Mutations in a nanobody designed against a Hymenobacter TUDOR domain-containing protein

The surface covered by the binder comprised short strands, neighbouring loops and the C-terminal stretch of the target, a hypervirulence associated TUDOR domain-containing protein from Hymenobacter. Structures and binding changes alike came from computational modelling, not measurement.

Target sequence: MSKEPRSSTFSVGQRVEASHSNPKYNQRQGPITEKVGGGVYAVRFAERTRTVAKRTVTDPAETKNFKLGSLQLVAAAQAPDGEPGAAVQGTLFG

Starting nanobody (VHH): QVQLQESGGGLVQPGGSLRLSCAASGSISGILLMGWYRQPPGKQREWVATITSGGGTNYADSVKGRFAISRDNAKNTVYLQMNDLKPEDTAVYYCNAITRPRESWGQGTQVTVSS

Predicted starting complex, target first:
Amino acid sequence: MSKEPRSSTFSVGQRVEASHSNPKYNQRQGPITEKVGGGVYAVRFAERTRTVAKRTVTDPAETKNFKLGSLQLVAAAQAPDGEPGAAVQGTLFG
Amino acid sequence: QVQLQESGGGLVQPGGSLRLSCAASGSISGILLMGWYRQPPGKQREWVATITSGGGTNYADSVKGRFAISRDNAKNTVYLQMNDLKPEDTAVYYCNAITRPRESWGQGTQVTVSS
Repeated sequence: MSKEPRSSTFSVGQRVEASHSNPKYNQRQGPITEKVGGGVYAVRFAERTRTVAKRTVTDPAETKNFKLGSLQLVAAAQAPDGEPGAAVQGTLFG
Repeated sequence: QVQLQESGGGLVQPGGSLRLSCAASGSISGILLMGWYRQPPGKQREWVATITSGGGTNYADSVKGRFAISRDNAKNTVYLQMNDLKPEDTAVYYCNAITRPRESWGQGTQVTVSS
């Protein structure tokens, strides 16, 4: 019995969750940053922490490629960040 | 850390237009992507539009041809031009920035489309 069909393509900017056998990459979420081609997409992961046997493990921020079938669209529902009004450091996209 | 402040929301009639602004401050040189999301009443937050550091843009199907994302790097600001607004565009609109270690969200600006 099948569930709803998955997306047949993704766009740069859409957010996805990856499925992967390596726990470093499994269930990580991030935006697609590039359509590499051939059903392959680059996904940018922010740094995350997870608990393994009561230890904190840090998975560093990185960009990793995934096939379409390893990705699923996710909602980006999250509370707003941080304190406003910080001084500007640098130029946008600079 | 990056801070984001949205503005430009309001009440508008169907068929009208609004331009949202998102001013970025803090450590902004590390931003890789910026985008707009929206949360309609009683629904989950959904992606609307993204702009990359190279200037590429992408849109959700529901807004293509009506909304345009743009930027003004001198003002550290990203915009969402919303044209031909419909009641289903009613939502809180959030600005988002992706940086190397994390992402940041604004506090949101309400857009209400009602006759």

Numbering was sequential along each chain and followed no antibody scheme. All mutations were in the binder, each trial being built on and compared with the best design so far, the working design. This was initially the starting nanobody, which could not be placed reliably on the target.

Trial 1. The variant with proline in place of Ile28 (CDR1) and glutamate in place of Ile98 (CDR3) was a weaker predicted binder than the working design. Neither had a dependable binding geometry, so contacts could not explain the difference.

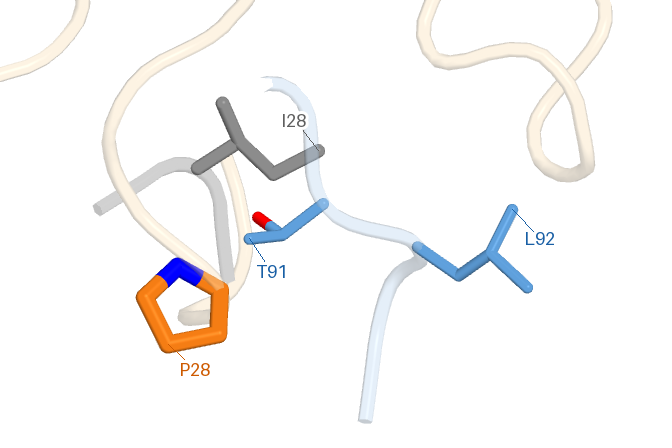
Proline in place of Ile28 near target Thr91 and Leu92, with the earlier binder overlaid, the old side chain gray, the new one orange and target residues blue. Dashes in these pictures mark polar contacts in a single prediction; the text goes by what most predictions agree on, which may be fewer bonds.

Trial 2. When phenylalanine in place of Gly26 and threonine in place of Ser27 were introduced into CDR1, the modelled complex was about as stable as before. Its arrangement remained uncertain, and the working design stood.

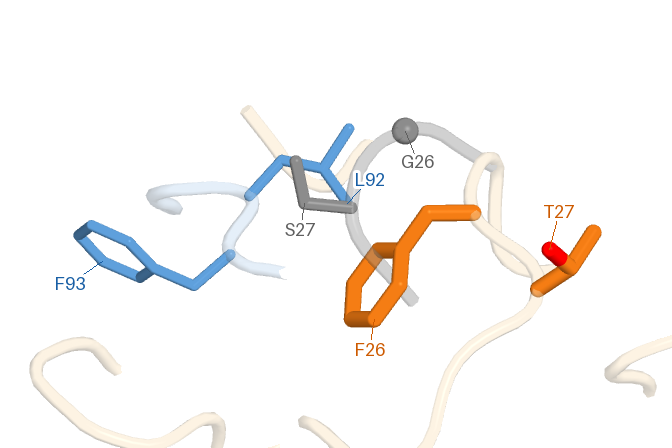
Phenylalanine in place of Gly26 and threonine in place of Ser27 near target Leu92 and Phe93, with the earlier binder overlaid.

Trial 3. Glycine in place of Pro101 and leucine in place of Glu103, both in CDR3, were predicted to disfavor complex formation. There was again no reliable interface to interpret, and both were dropped.

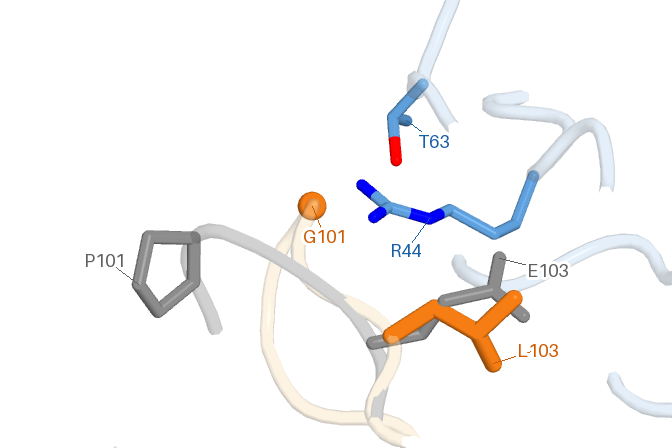
Glycine in place of Pro101 and leucine in place of Glu103 near target Arg44 and Thr63, with the earlier binder overlaid.

Trial 4. Tyrosine in place of Asn58 (CDR2), with arginine in place of Pro101, far outperformed the working design in predicted binding. A defined interface emerged. Tyr58 lay against target Val12, while Arg101 formed a salt bridge and a main-chain hydrogen bond with target Glu47. Unlike proline, arginine offers a positive charge and a backbone NH. The aromatic and charged contacts plausibly anchored the binder together, and both mutations were kept.

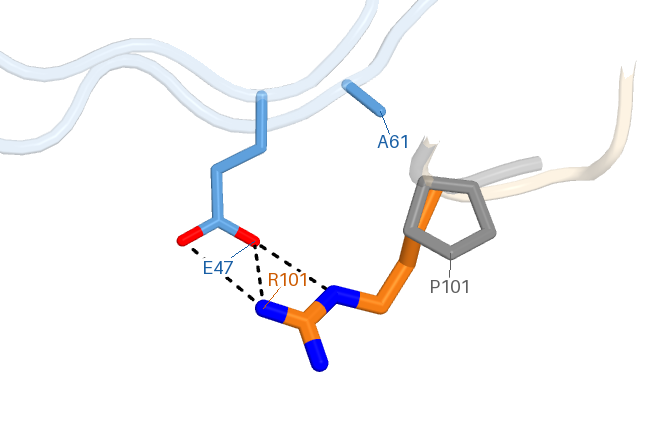
Arginine in place of Pro101, with target Glu47 and Ala61.

Trial 5. The variant with glutamate in place of Leu33 (CDR1) and aspartate in place of Ile98 was a far weaker predicted binder. Leu33 had rested on target Thr33 and Ile98 on target Pro31, but the variant could not be positioned with confidence. Carboxylates are costly to shield from water and probably suited this nonpolar packing poorly. Both were rejected.

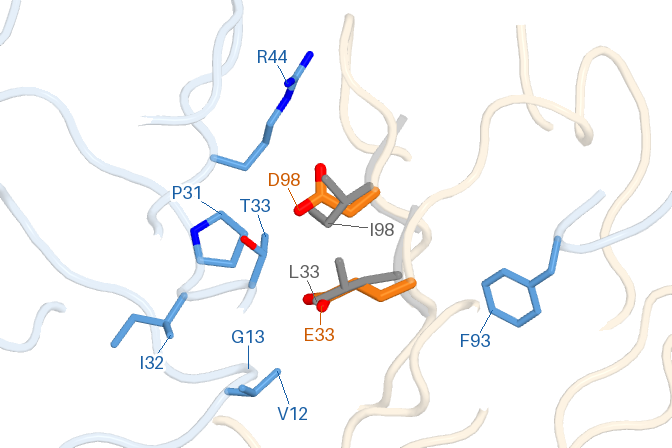
Glutamate in place of Leu33 and aspartate in place of Ile98, overlaid on the earlier complex near target Pro31, Thr33 and Arg44.

Trial 6. With glutamine in place of Arg100 and tyrosine in place of Arg102 (CDR3), the modelled complex was tighter. Position 100 kept its backbone hydrogen bond to target Arg44, perhaps with less charge repulsion. Arg102 had only grazed target Ala46, whereas Tyr102 packed against and hydrogen-bonded to target Glu47. Binder Tyr37 switched its hydrogen bond from target Gly13 to target Arg15, and binder Arg45 lost one to target Ala77. Both mutations were carried forward.

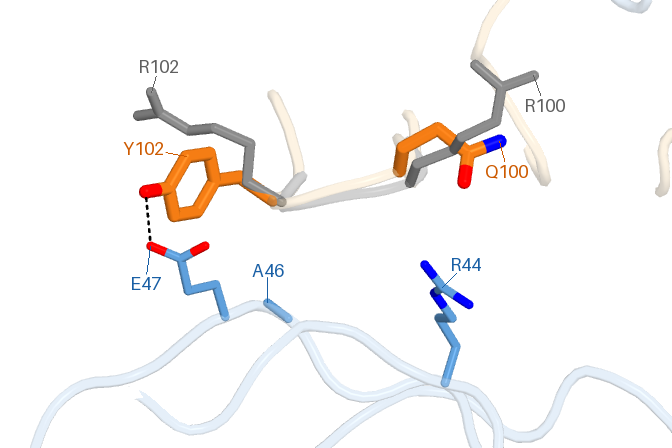
Glutamine in place of Arg100 and tyrosine in place of Arg102, with target Arg44, Ala46 and Glu47.

Trial 7. Histidine in place of Ile98 and aspartate in place of Thr99 (CDR3) were predicted to favor complex formation. His98 retained the packing on target Pro31 but not on target Arg44. Asp99, like threonine, only brushed that arginine, although their opposite charges may have helped. Binder Leu33 reached target Pro31 and binder Arg45 engaged target Ala76 and Ala79, while some other framework packing was lost. The pair entered the working design.

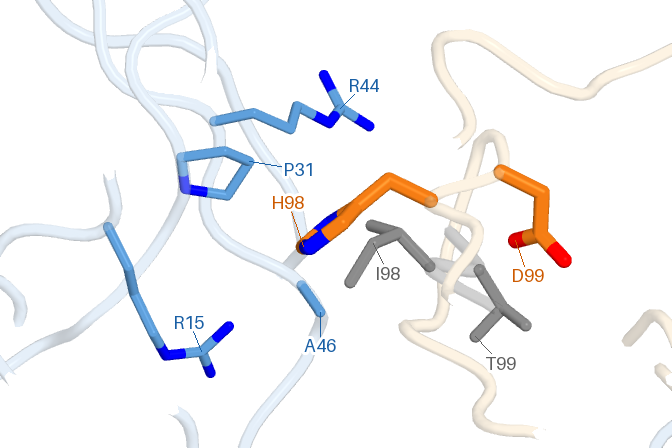
Histidine in place of Ile98 and aspartate in place of Thr99, with target Arg15, Pro31, Arg44 and Ala46.

Trial 8. Asparagine in place of Gly26, with alanine in place of Tyr58, underperformed the working design in predicted binding. Position 26 had no persistent target contact in either form. Ala58 scarcely reached target Val12, the binder shifted, and framework packing on target Ala79 and Pro80 disappeared. Loss of the ring was the likelier cause, and neither mutation was kept.

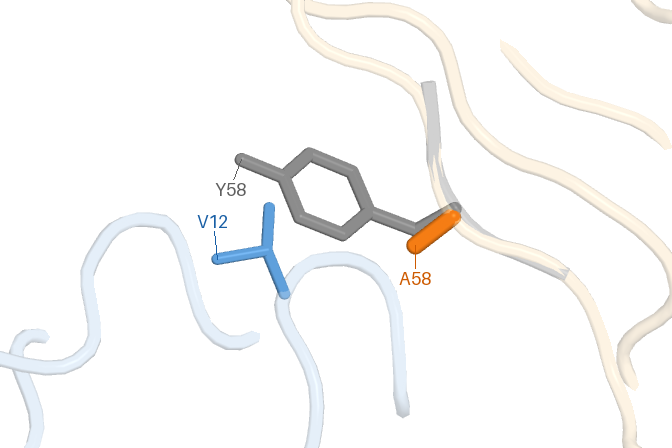
Alanine in place of Tyr58 near target Val12, with the earlier binder overlaid.

Trial 9. The variant with phenylalanine in place of Leu32 (CDR1) and glutamate in place of Tyr58 was a much weaker predicted binder. Phe32 added target Thr33 to its contact with target Arg44, but Glu58 lay on target Ser11 instead of Val12. Despite new contacts elsewhere, binder Leu33 left target Pro31 and binder Arg45 left target Ala76 and Ala79. A charge probably replaced the nonpolar ring poorly, though Phe32 may have contributed. Both were discarded.

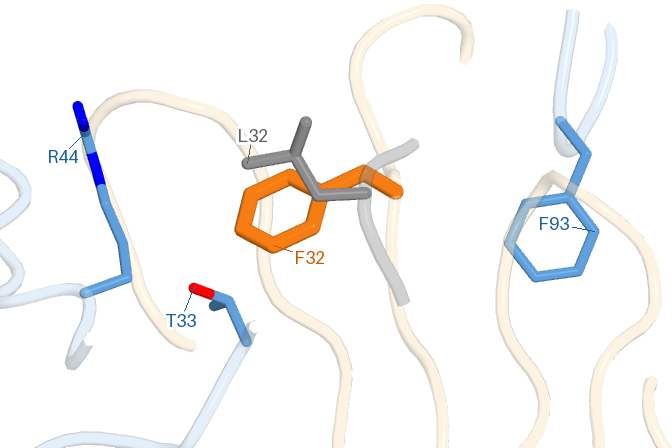
Phenylalanine in place of Leu32, with target Thr33, Arg44 and Phe93.

Trial 10. When glutamine in place of Gly26 and lysine in place of Arg101 were introduced, predicted binding was essentially unchanged. Gln26 found no stable partner. Although the binder shifted, Lys101 reproduced the salt bridge, packing and main-chain hydrogen bond with target Glu47, suggesting that either long cationic side chain served. The working design was retained.

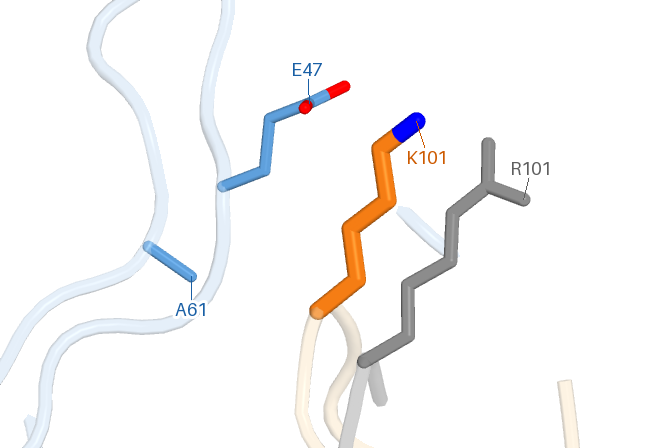
Lysine in place of Arg101, with target Glu47 and Ala61.

Trial 11. Proline in place of Gly26 and leucine in place of Asp99 were predicted to disfavor complex formation. Neither engaged the target consistently, and the binder moved, losing its Arg45 packing on target Ala79. Proline may have constrained CDR1, or removing the acid may have weakened attraction to target Arg44. The pair was dropped.

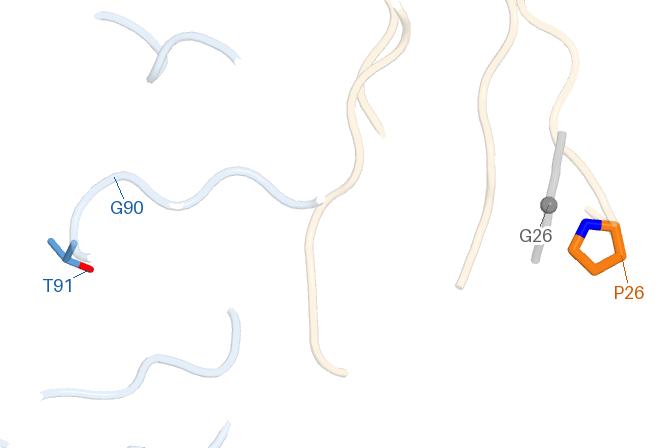
Proline in place of Gly26, with target Gly90 and Thr91.

Trial 12. Glutamate in place of Tyr58, with glycine in place of Gln100, fell below the working design in predicted binding. Glu58 still touched target Val12, and Gly100 kept the backbone hydrogen bond to target Arg44. The binder shifted, however, and its Trp47 lost a hydrogen bond to target Gly13 as other contacts formed. A poorer nonpolar match or a more flexible CDR3 could have been responsible. Neither mutation was adopted.

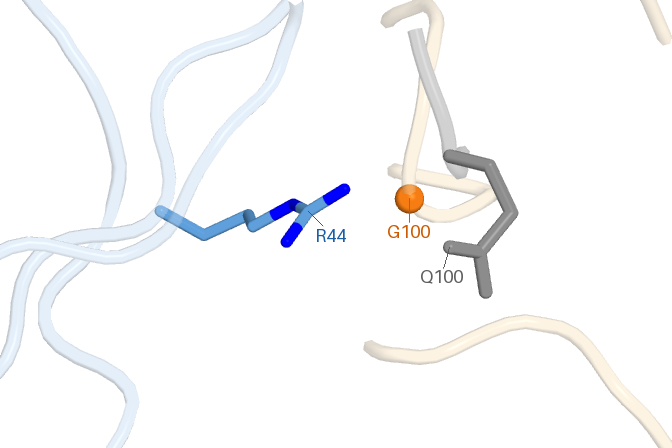
Glycine in place of Gln100, with target Arg44.

Trial 13. The variant with tryptophan in place of Leu33 and isoleucine in place of Tyr58 was a far weaker predicted binder. The original residues had packed on target Pro31 and Val12, respectively, but the variant had no trustworthy placement. Tryptophan may have been too bulky, or branched isoleucine a poor substitute for a flat ring. Both were rejected.

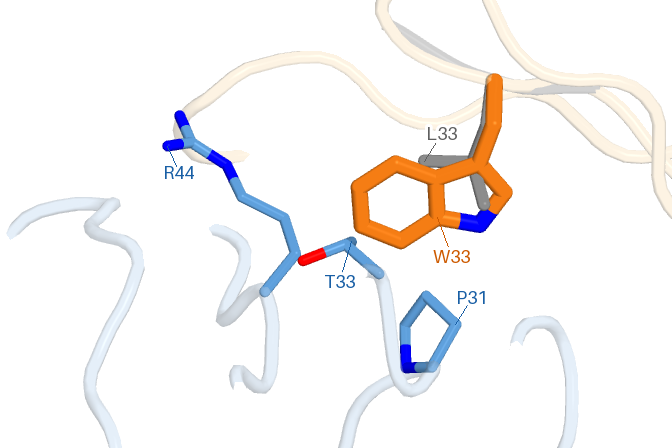
Tryptophan in place of Leu33, overlaid on the earlier complex near target Pro31, Thr33 and Arg44.

Trial 14. With serine in place of His98 and threonine in place of Arg101, the modelled complex was weaker. Ser98 hardly reached target Pro31. Thr101 preserved the main-chain bond and packing with target Glu47 but could not form the salt bridge. The binder shifted, and its Trp105 left target Pro80. Either shortened side chain could have caused the decline, and neither was kept.

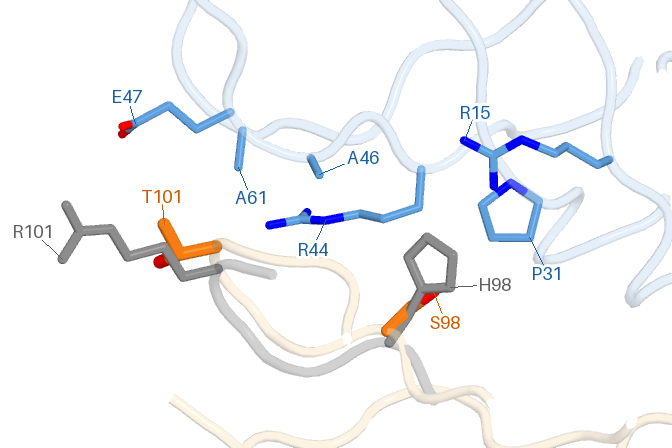
Serine in place of His98 and threonine in place of Arg101, with target Pro31, Arg44 and Glu47.

Trial 15. Asparagine in place of Ser27 and methionine in place of Thr52 (CDR2) were predicted to favor complex formation. Asn27, like serine, only skimmed target Gln89. Thr52 had grazed target Val12, whereas the longer, flexible Met52 packed on target Thr33, a plausible source of the gain. Binder Gln39 acquired a hydrogen bond to target Gln78, while binder Trp105 left target Pro80. Both mutations joined the working design.

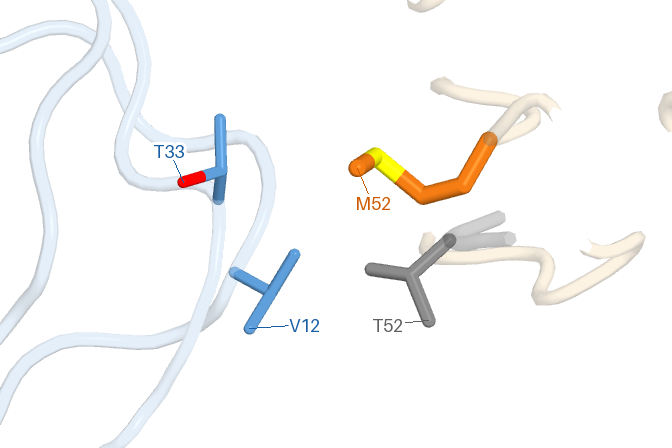
Methionine in place of Thr52, with target Val12 and Thr33.

Trial 16. Valine in place of Ile31 (CDR1), with phenylalanine in place of Leu33, roughly matched the working design in predicted binding. Val31 touched target Leu92 as well as Phe93, and Phe33 spread from target Pro31 onto target Thr33 and Arg44. These gains were perhaps offset as binder Trp47 lost its bond to target Gly13 and binder Arg101 its packing on target Glu47. The working design stood.

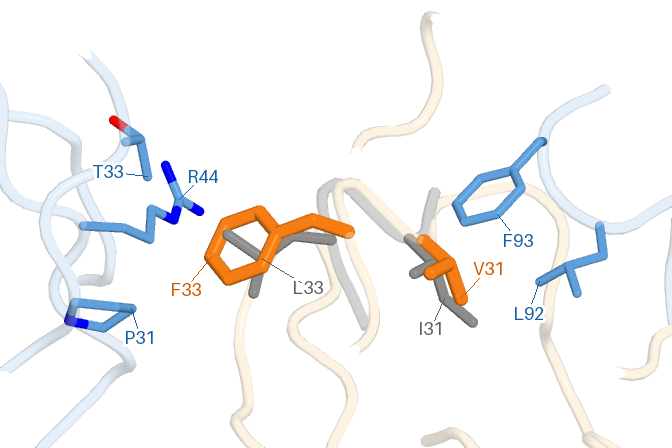
Phenylalanine in place of Leu33 and valine in place of Ile31, with target Pro31, Thr33, Arg44, Leu92 and Phe93.

Trial 17. The variant with threonine in place of Tyr58 and tyrosine in place of Arg101 was a weaker predicted binder. Thr58 kept contact with target Val12 and added a hydrogen bond to its backbone, but Tyr101 retained only the main-chain bond to target Glu47. Framework hydrogen bonds to target Arg15 and Gln78 also disappeared. New packing by binder Met52 and Tyr102 apparently did not compensate, and both mutations were dropped.

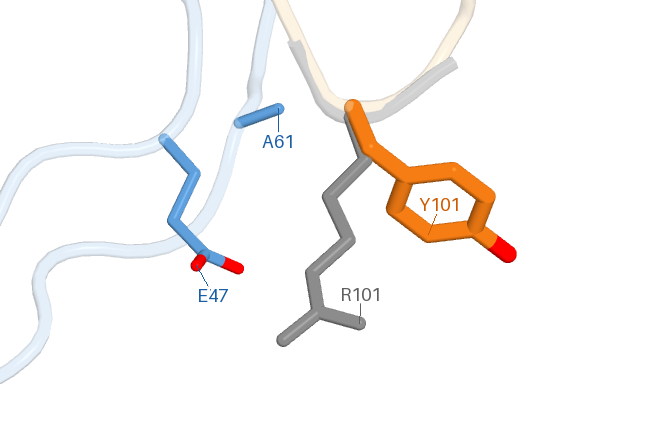
Tyrosine in place of Arg101, with target Glu47 and Ala61.

The best design overall came from trial 15 and carried Asn27, Met52, Tyr58, His98, Asp99, Gln100, Arg101 and Tyr102. Its interface was modelled with confidence, and its predicted binding far exceeded that of the starting nanobody.

Final sequence: QVQLQESGGGLVQPGGSLRLSCAASGNISGILLMGWYRQPPGKQREWVATIMSGGGTYYADSVKGRFAISRDNAKNTVYLQMNDLKPEDTAVYYCNAHDQRYESWGQGTQVTVSS

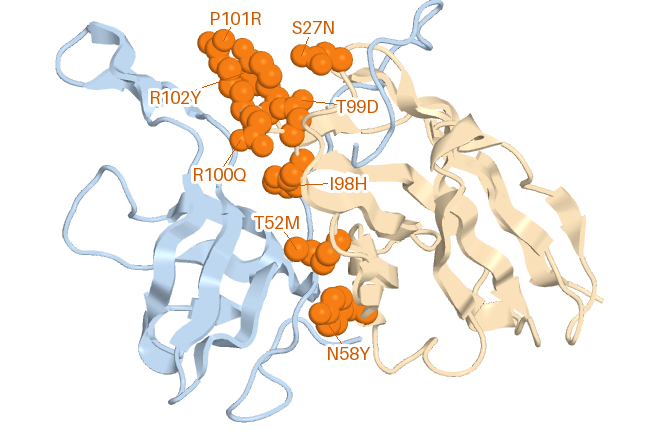
The whole final complex, with the target pale blue, the binder pale orange and side chains differing from the start as orange spheres.

Because mutations were always paired, individual preferences remained inferences. The predictions favored arginine or lysine at binder position 101, opposite target Glu47, and tyrosine at 58, over target Val12. They also favored leucine or phenylalanine at 33 and histidine at 98 against target Pro31, methionine at 52 against target Thr33, and glutamine at 100 and aspartate at 99 beside target Arg44. Tyr102 arrived with a predicted gain, but its contact did not persist in the final model.

Unchanged residues carried much of the remaining interface. Binder Ile28, Ile31, Met34 and Ile51 provided nonpolar packing for the target's tail from Val88 to Phe93, which also made main-chain hydrogen bonds with binder Gly26 and Ile28. Binder Tyr37 and Glu103 supplied a hydrogen bond and a salt bridge to target Arg15, binder Trp47 covered target Gly13 and Gln14, and binder Gln39, Arg45 and Trp105 held the stretch from target Ala76 to Ala79.

The predictions argued against acidic residues at binder positions 33, 58 and 98, tryptophan at 33, smaller side chains in place of Tyr58 or His98, and loss of the positive charge at 101.